Designing a minibinder against a DjlA domain protein

The target is the co-chaperone DjlA N-terminal domain-containing protein from Candidatus Cloacimonadota.

Target sequence: MFNLKNLFQNTDSDELVDKESPEKKIQIATCALFLEIANSDEHFSDQERNAIIDILKKEFSLSEEEVHALIEKSEYTLDESIDLWQFTNLINHNFSDEEKTKVLENLWKIIYADEKLDAHEDYLAHKISNLLRLPHKTLIETKLKVKKHAKRN

Starting binder sequence: SREAELRRRLERVERIFERLLRAIARGGEDAEEEVSAALREMRRLIDEVAERFGLGPGDPILFEFFDYYDRARRLARRYRRWRREAAA

Computed backbone of the complex, before any changes:
Amino acid sequence: MFNLKNLFQNTDSDELVDKESPEKKIQIATCALFLEIANSDEHFSDQERNAIIDILKKEFSLSEEEVHALIEKSEYTLDESIDLWQFTNLINHNFSDEEKTKVLENLWKIIYADEKLDAHEDYLAHKISNLLRLPHKTLIETKLKVKKHAKRN
Amino acid sequence: SREAELRRRLERVERIFERLLRAIARGGEDAEEEVSAALREMRRLIDEVAERFGLGPGDPILFEFFDYYDRARRLARRYRRWRREAAA
Repeated sequence: MFNLKNLFQNTDSDELVDKESPEKKIQIATCALFLEIANSDEHFSDQERNAIIDILKKEFSLSEEEVHALIEKSEYTLDESIDLWQFTNLINHNFSDEEKTKVLENLWKIIYADEKLDAHEDYLAHKISNLLRLPHKTLIETKLKVKKHAKRN
Repeated sequence: SREAELRRRLERVERIFERLLRAIARGGEDAEEEVSAALREMRRLIDEVAERFGLGPGDPILFEFFDYYDRARRLARRYRRWRREAAA
């Protein structure tokens, strides 16, 4: 029988990815945040998946094969976590405010991939922004920037 | 009152969350459907609150409701993974 204790047994962020290089740890943490946004409903759309793939290829200079491996590892790591703090903590220790702002922009790009804003996705973007210790102004500015580009195209 | 109605709806979301936890703890062949049904009921109830009280995306009142839903989603995801691994 499934034991509830297993659901609450979690490792700190270093142990979740402790066998990976520092660069790979940050890639996994970033990808996990993207996957959490994309999984906000029960359906992970093709548009959201393609947006994540494109973002990861560009931001980390990865091949398609490397992106698929990163997504698989990040799904596993996300499934083992009980909250997002493990991932945002790694990002906070390794990213500048400018790099964290880019993470927010990319979160909004994923959200707006199907040209709709879901209330749960908006909640998650707000939560992640707070965990990344970014001002509310930054969250709103990145949202408006991405929304403006989506309308043009 | 508006505040009292919102509180009662939040308590209902909390009870659905606890029902989800009990389904996971019991396990068995029907647990997955019970978990899925709880998630759908939570989301429907939250959407009803948003509509009834005119709350849009980003409204802080909804964040407390979505905190329960988000926690439930993560637990369901971990339970489903463990079930798949146990079946293999």

Every structure and every effect on binding described here is a computed prediction, not a measurement.

Q: With the starting binder as the current lead, do alanines in place of its Ile24 and Phe66 leave affinity intact?

A: No, predicted affinity drops sharply, and the binder cannot be placed reliably. Ile24, in the first helix, rests against target Phe2 and Leu7, while Phe66, in the third, covers target Ala119, His120 and Tyr123. Alanine probably leaves gaps at both patches, though either loss could dominate.

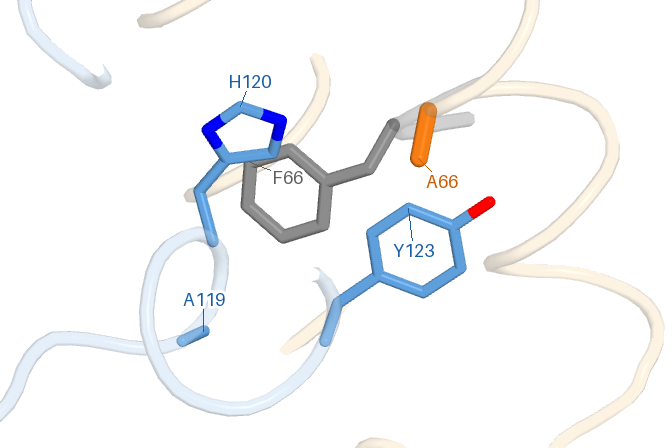
Alanine in place of binder Phe66 near target Ala119, His120 and Tyr123, with the old side chain gray, the new one orange and target residues blue. Each close-up shows one of several predicted models, with close polar atoms joined by dashes; only those that persist from model to model count as bonds in the text.

Q: Would a design with isoleucines in place of Leu21 and Gly58 bind more weakly than the current lead, or more strongly?

A: Probably neither; the predictions are roughly equal. Position 21 stays at the fringe, grazing target Leu4. In the binder's loop, Gly58's backbone hydrogen bond to target Asp122 gives way to Ile58 touching target His126, and a few contacts elsewhere disappear. Gains and losses may cancel, and neither change is kept.

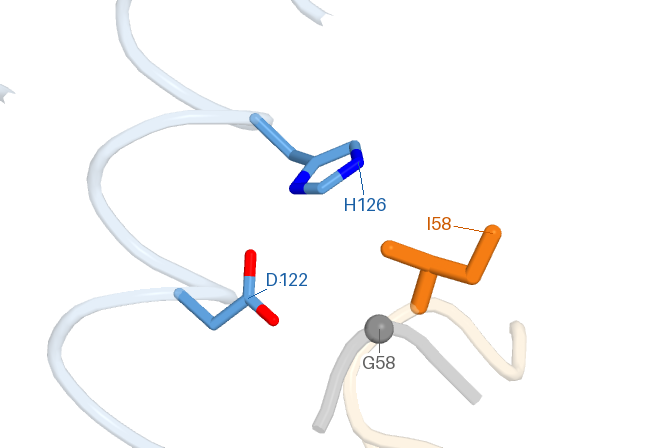
Isoleucine in place of binder Gly58, with target Asp122 and His126.

Q: Would alanine in place of Tyr69 and histidine in place of Arg73 compromise the binder's hold?

A: Yes, severely in the prediction, which finds no dependable binding arrangement. Both third-helix residues normally lean on target His120. Arg73 also forms a salt bridge with target Glu36 and a hydrogen bond to the backbone of target Asn39. Histidine, shorter and mostly uncharged, is unlikely to reproduce these links, but the lost tyrosine ring may matter too.

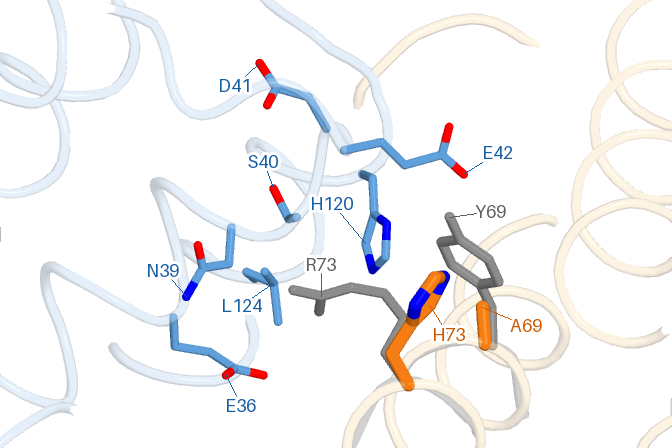
Alanine in place of binder Tyr69 and histidine in place of Arg73, with target residues including Glu36, Asn39 and His120.

Q: Does affinity survive aspartate in place of Arg43 together with serine in place of Tyr69?

A: No, predicted affinity falls steeply, again with no trustworthy bound structure. Arg43, in the second helix, pairs with target Asp118, so aspartate would turn attraction into repulsion. Serine removes the ring beside target His120. Both designs that shrink Tyr69 fare badly, but each also removes a salt bridge, leaving the tyrosine's own importance uncertain.

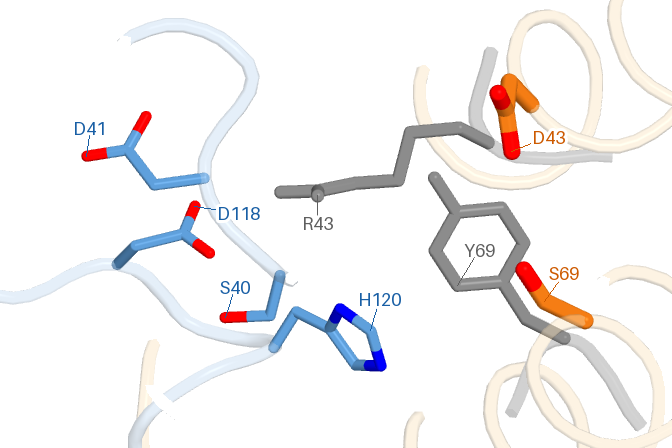
Aspartate in place of binder Arg43 and serine in place of Tyr69, with target Ser40, Asp41, Asp118 and His120.

Q: Would phenylalanine in place of Arg74 make binding weaker or stronger?

A: Stronger, according to the prediction. In the third helix, Arg74 donates a hydrogen bond to the backbone of target Ile82 but sits near the like charge of target Lys127. Phenylalanine gives up that bond and nestles among target Glu36, Leu78, Ser81, Ile82, Asp83 and Leu84. The leucines and isoleucine plausibly suit a nonpolar ring, and relief of the repulsion may help. This design becomes the current lead.

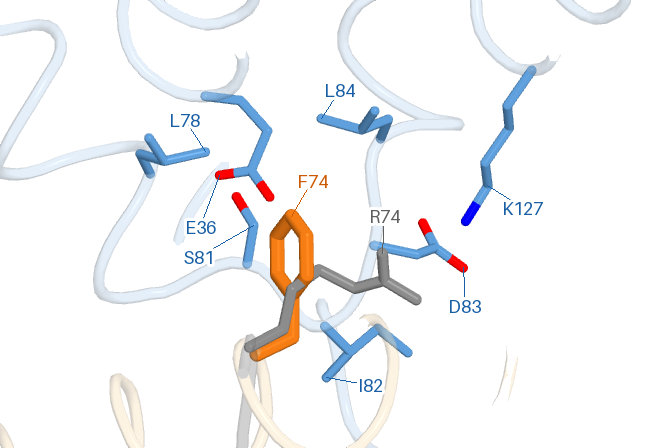
Phenylalanine in place of binder Arg74, with target residues including Leu78, Ile82, Leu84 and Lys127.

Q: Would leucine in place of Ala38 and threonine in place of Asp70 loosen the hold?

A: Unlikely; the modelled hold tightens. Asp70 forms a salt bridge with target Lys127 but lies close to the negative target Glu36. Neutral Thr70 avoids that repulsion and hydrogen-bonds to target His120, while binder Asp67 takes over Lys127 and bonds to target Tyr123. Position 38 has no lasting target contact either way, so threonine is the likelier cause, though it is not tested alone. Both changes enter the current lead.

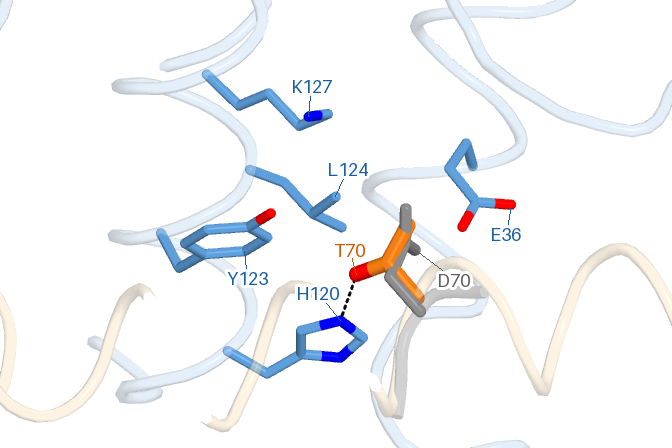
Threonine in place of binder Asp70, with target Glu36, His120, Tyr123, Leu124 and Lys127.

Q: Does glutamate in place of Gly56 preserve affinity?

A: Yes, predicted affinity is about the same. Neither residue at this loop position keeps contact with the target, which may explain the tolerance. Binder Arg78 and Arg81 pick up contacts elsewhere without evident benefit, and the current lead stands.

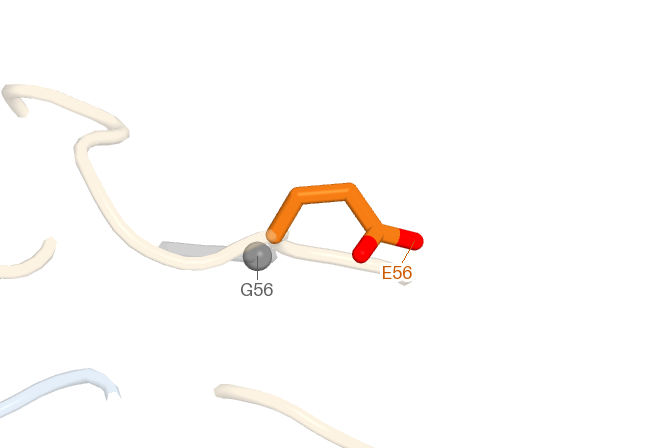
Glutamate in place of binder Gly56, with no target residue near enough to draw.

Q: With methionine in place of Arg77 and tyrosine in place of Arg81, would binding be weaker or stronger?

A: Much weaker, by the prediction. These third-helix arginines face an acidic stretch: Arg77 forms salt bridges with target Glu36 and Asp79, and Arg81 with Asp79. Met77 only brushes the target. Tyr81 lies against target Tyr76, Asp79 and Glu80 but offers no charge. This surface appears to need positive partners, although the two losses cannot be separated. Both arginines stay.

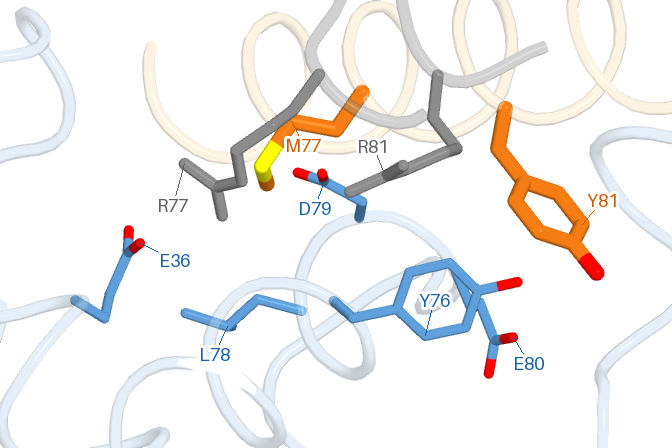
Methionine in place of binder Arg77 and tyrosine in place of Arg81, with target residues including Glu36, Tyr76 and Asp79.

Q: Would alanine in place of Glu51 and tyrosine in place of Trp82 compromise the hold?

A: Unlikely; the computed hold stays much the same. Position 51, in the second helix, makes no regular target contact. Late in the third helix, Trp82 rests against target Phe2 and Asn6. Tyrosine keeps the Phe2 contact and adds hydrogen bonds to the backbone of target Met1 and Phe2, apparently an even trade. Neither change is adopted.

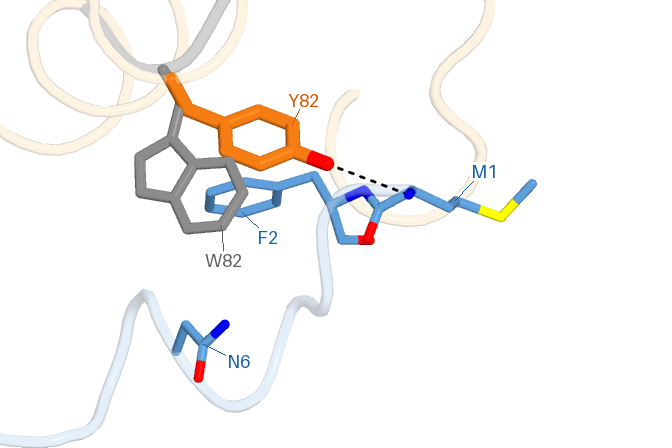
Tyrosine in place of binder Trp82, with target Met1, Phe2 and Asn6.

Q: Do isoleucines in place of Phe63 and Thr70 leave affinity intact?

A: No, predicted affinity drops. Phe63, early in the third helix, spans target Tyr123 and His126, whereas Ile63 scarcely reaches Tyr123. Ile70 touches target Glu36, Tyr123 and Leu124 but has no hydroxyl to bond with target His120. Binder Arg77 also loses its salt bridge to target Asp79. The missing ring, the missing polar links or both could be responsible, and the current lead is unchanged.

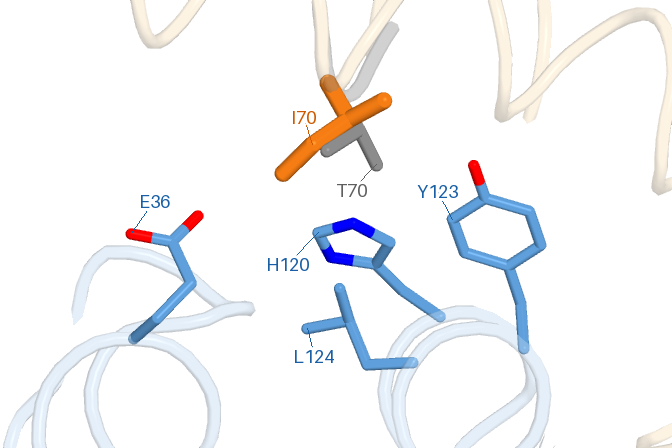
Isoleucine in place of binder Thr70, with target Glu36, His120, Tyr123 and Leu124.

Q: Would threonine in place of Ala25 and tyrosine in place of Leu75 weaken binding or strengthen it?

A: Probably neither; predicted binding is comparable. Ala25 sits against target Leu4, while threonine only skims Leu4 and Phe8. At binder position 75, tyrosine exchanges leucine's contact with target Leu7 for target Phe8 and Ile82. This largely nonpolar patch seems to accept more than one packing arrangement. The changes are set aside.

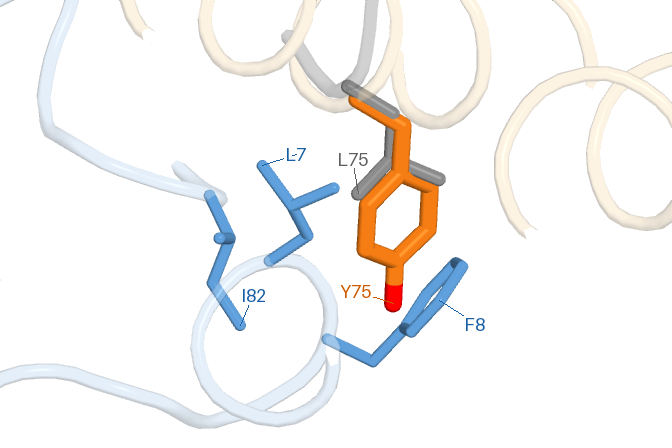
Tyrosine in place of binder Leu75, with target Leu7, Phe8 and Ile82.

Q: Would glutamate in place of Arg19 and proline in place of Glu64 compromise the hold?

A: Unlikely; the hold is predicted to tighten. Neither position, in the first and third helices respectively, contacts the target consistently before or after. Binder Arg78 regains a hydrogen bond to the backbone of target Gln9, but that bond also returns in designs that show no gain. The contacts do not explain this result. Both changes join the current lead.

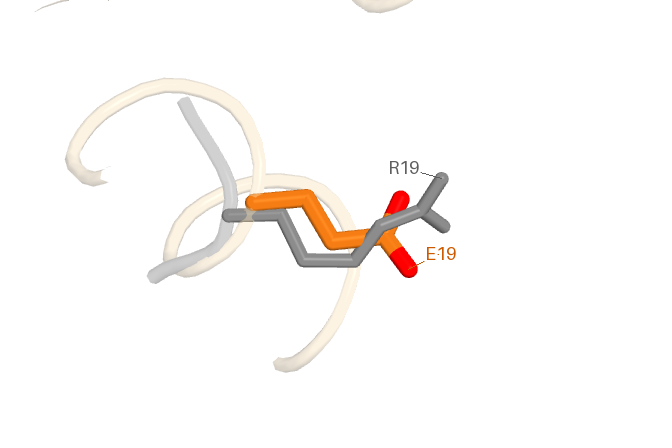
Glutamate in place of binder Arg19, with no target residue near enough to draw.

Q: Does asparagine in place of Gly27 preserve affinity?

A: Yes, predicted affinity is essentially unchanged. The new loop side chain reaches target Phe2, and binder Arg81 switches its salt bridge from target Asp79 to Glu80. A small polar group may gain little from touching a phenyl ring. Glycine stays.

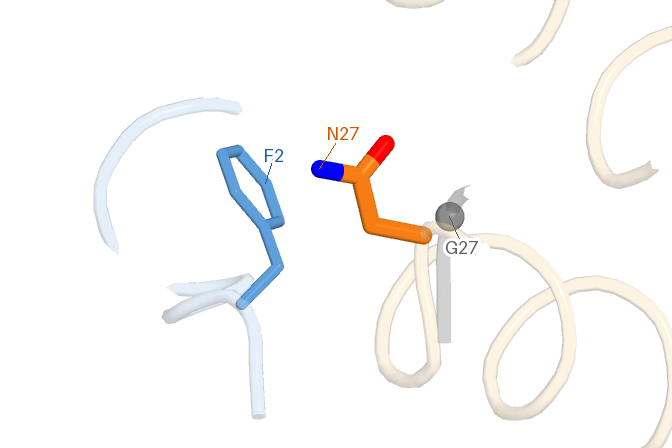
Asparagine in place of binder Gly27, with target Phe2.

Q: Would asparagine in place of Gly27, combined with valine in place of Glu32, bind more weakly or more strongly?

A: Probably neither; it is predicted to roughly match the current lead. Asn27 again meets target Phe2, and binder Ala25 gains a backbone hydrogen bond to that residue. Position 32, in the second helix, has no stable target contact and seems to add nothing. Neither change is kept.

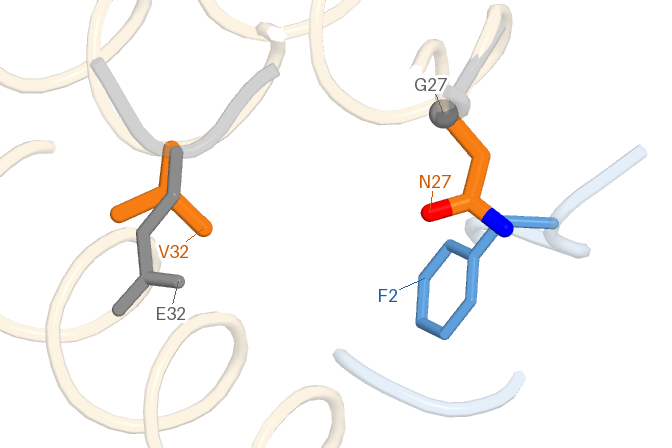
Asparagine in place of binder Gly27 and valine in place of Glu32, with target Phe2.

Q: Would arginine in place of Glu14 and tyrosine in place of Trp82 loosen the hold?

A: Unlikely; the modelled hold is about the same. Position 14, in the first helix, does not engage the target with either charge. Tyr82 keeps tryptophan's contact with target Phe2 but loses Met1, and this time makes no backbone hydrogen bonds. The shared aromatic contact may be enough. The current lead remains.

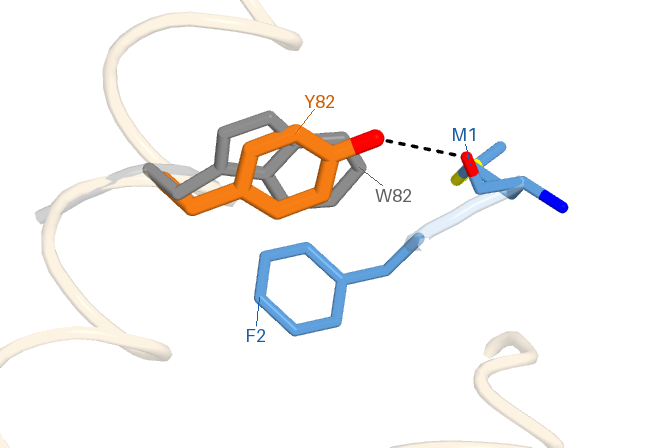
Tyrosine in place of binder Trp82, with target Met1 and Phe2.

The best design overall carries Glu19, Leu38, Pro64, Thr70 and Phe74. It is predicted to bind far better than the starting binder, with a confidently modelled interface.

Final binder sequence: SREAELRRRLERVERIFEELLRAIARGGEDAEEEVSALLREMRRLIDEVAERFGLGPGDPILFPFFDYYTRARFLARRYRRWRREAAA

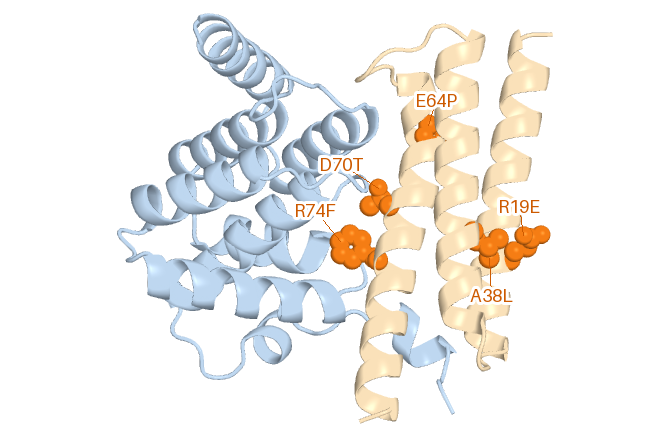
The whole final complex, with the target pale blue, the binder pale orange and side chains that differ from the start as orange spheres.

For this target, the predictions favor a binder whose third helix carries most of the interface. They favor a nonpolar ring at binder position 74, beside target Leu78, Ile82 and Leu84, the only gain traced to a single change. Evidence from paired changes supports aromatic residues at binder positions 63, 66 and 69 along target His120, Tyr123 and His126, and a small, neutral hydrogen-bonding residue at 70, with binder Asp67 meeting target Lys127.

The predictions also favor arginines at binder positions 43, 73, 77 and 81, facing target Asp118, Glu36 and Asp79. Around target Phe2, Leu7 and Phe8, they favor keeping binder Ile24, with leucine or tyrosine at 75 and tryptophan or tyrosine at 82. They argue against shrinking the large nonpolar anchors, removing those positive charges, or placing like charges next to target Glu36, Asp118 or Lys127.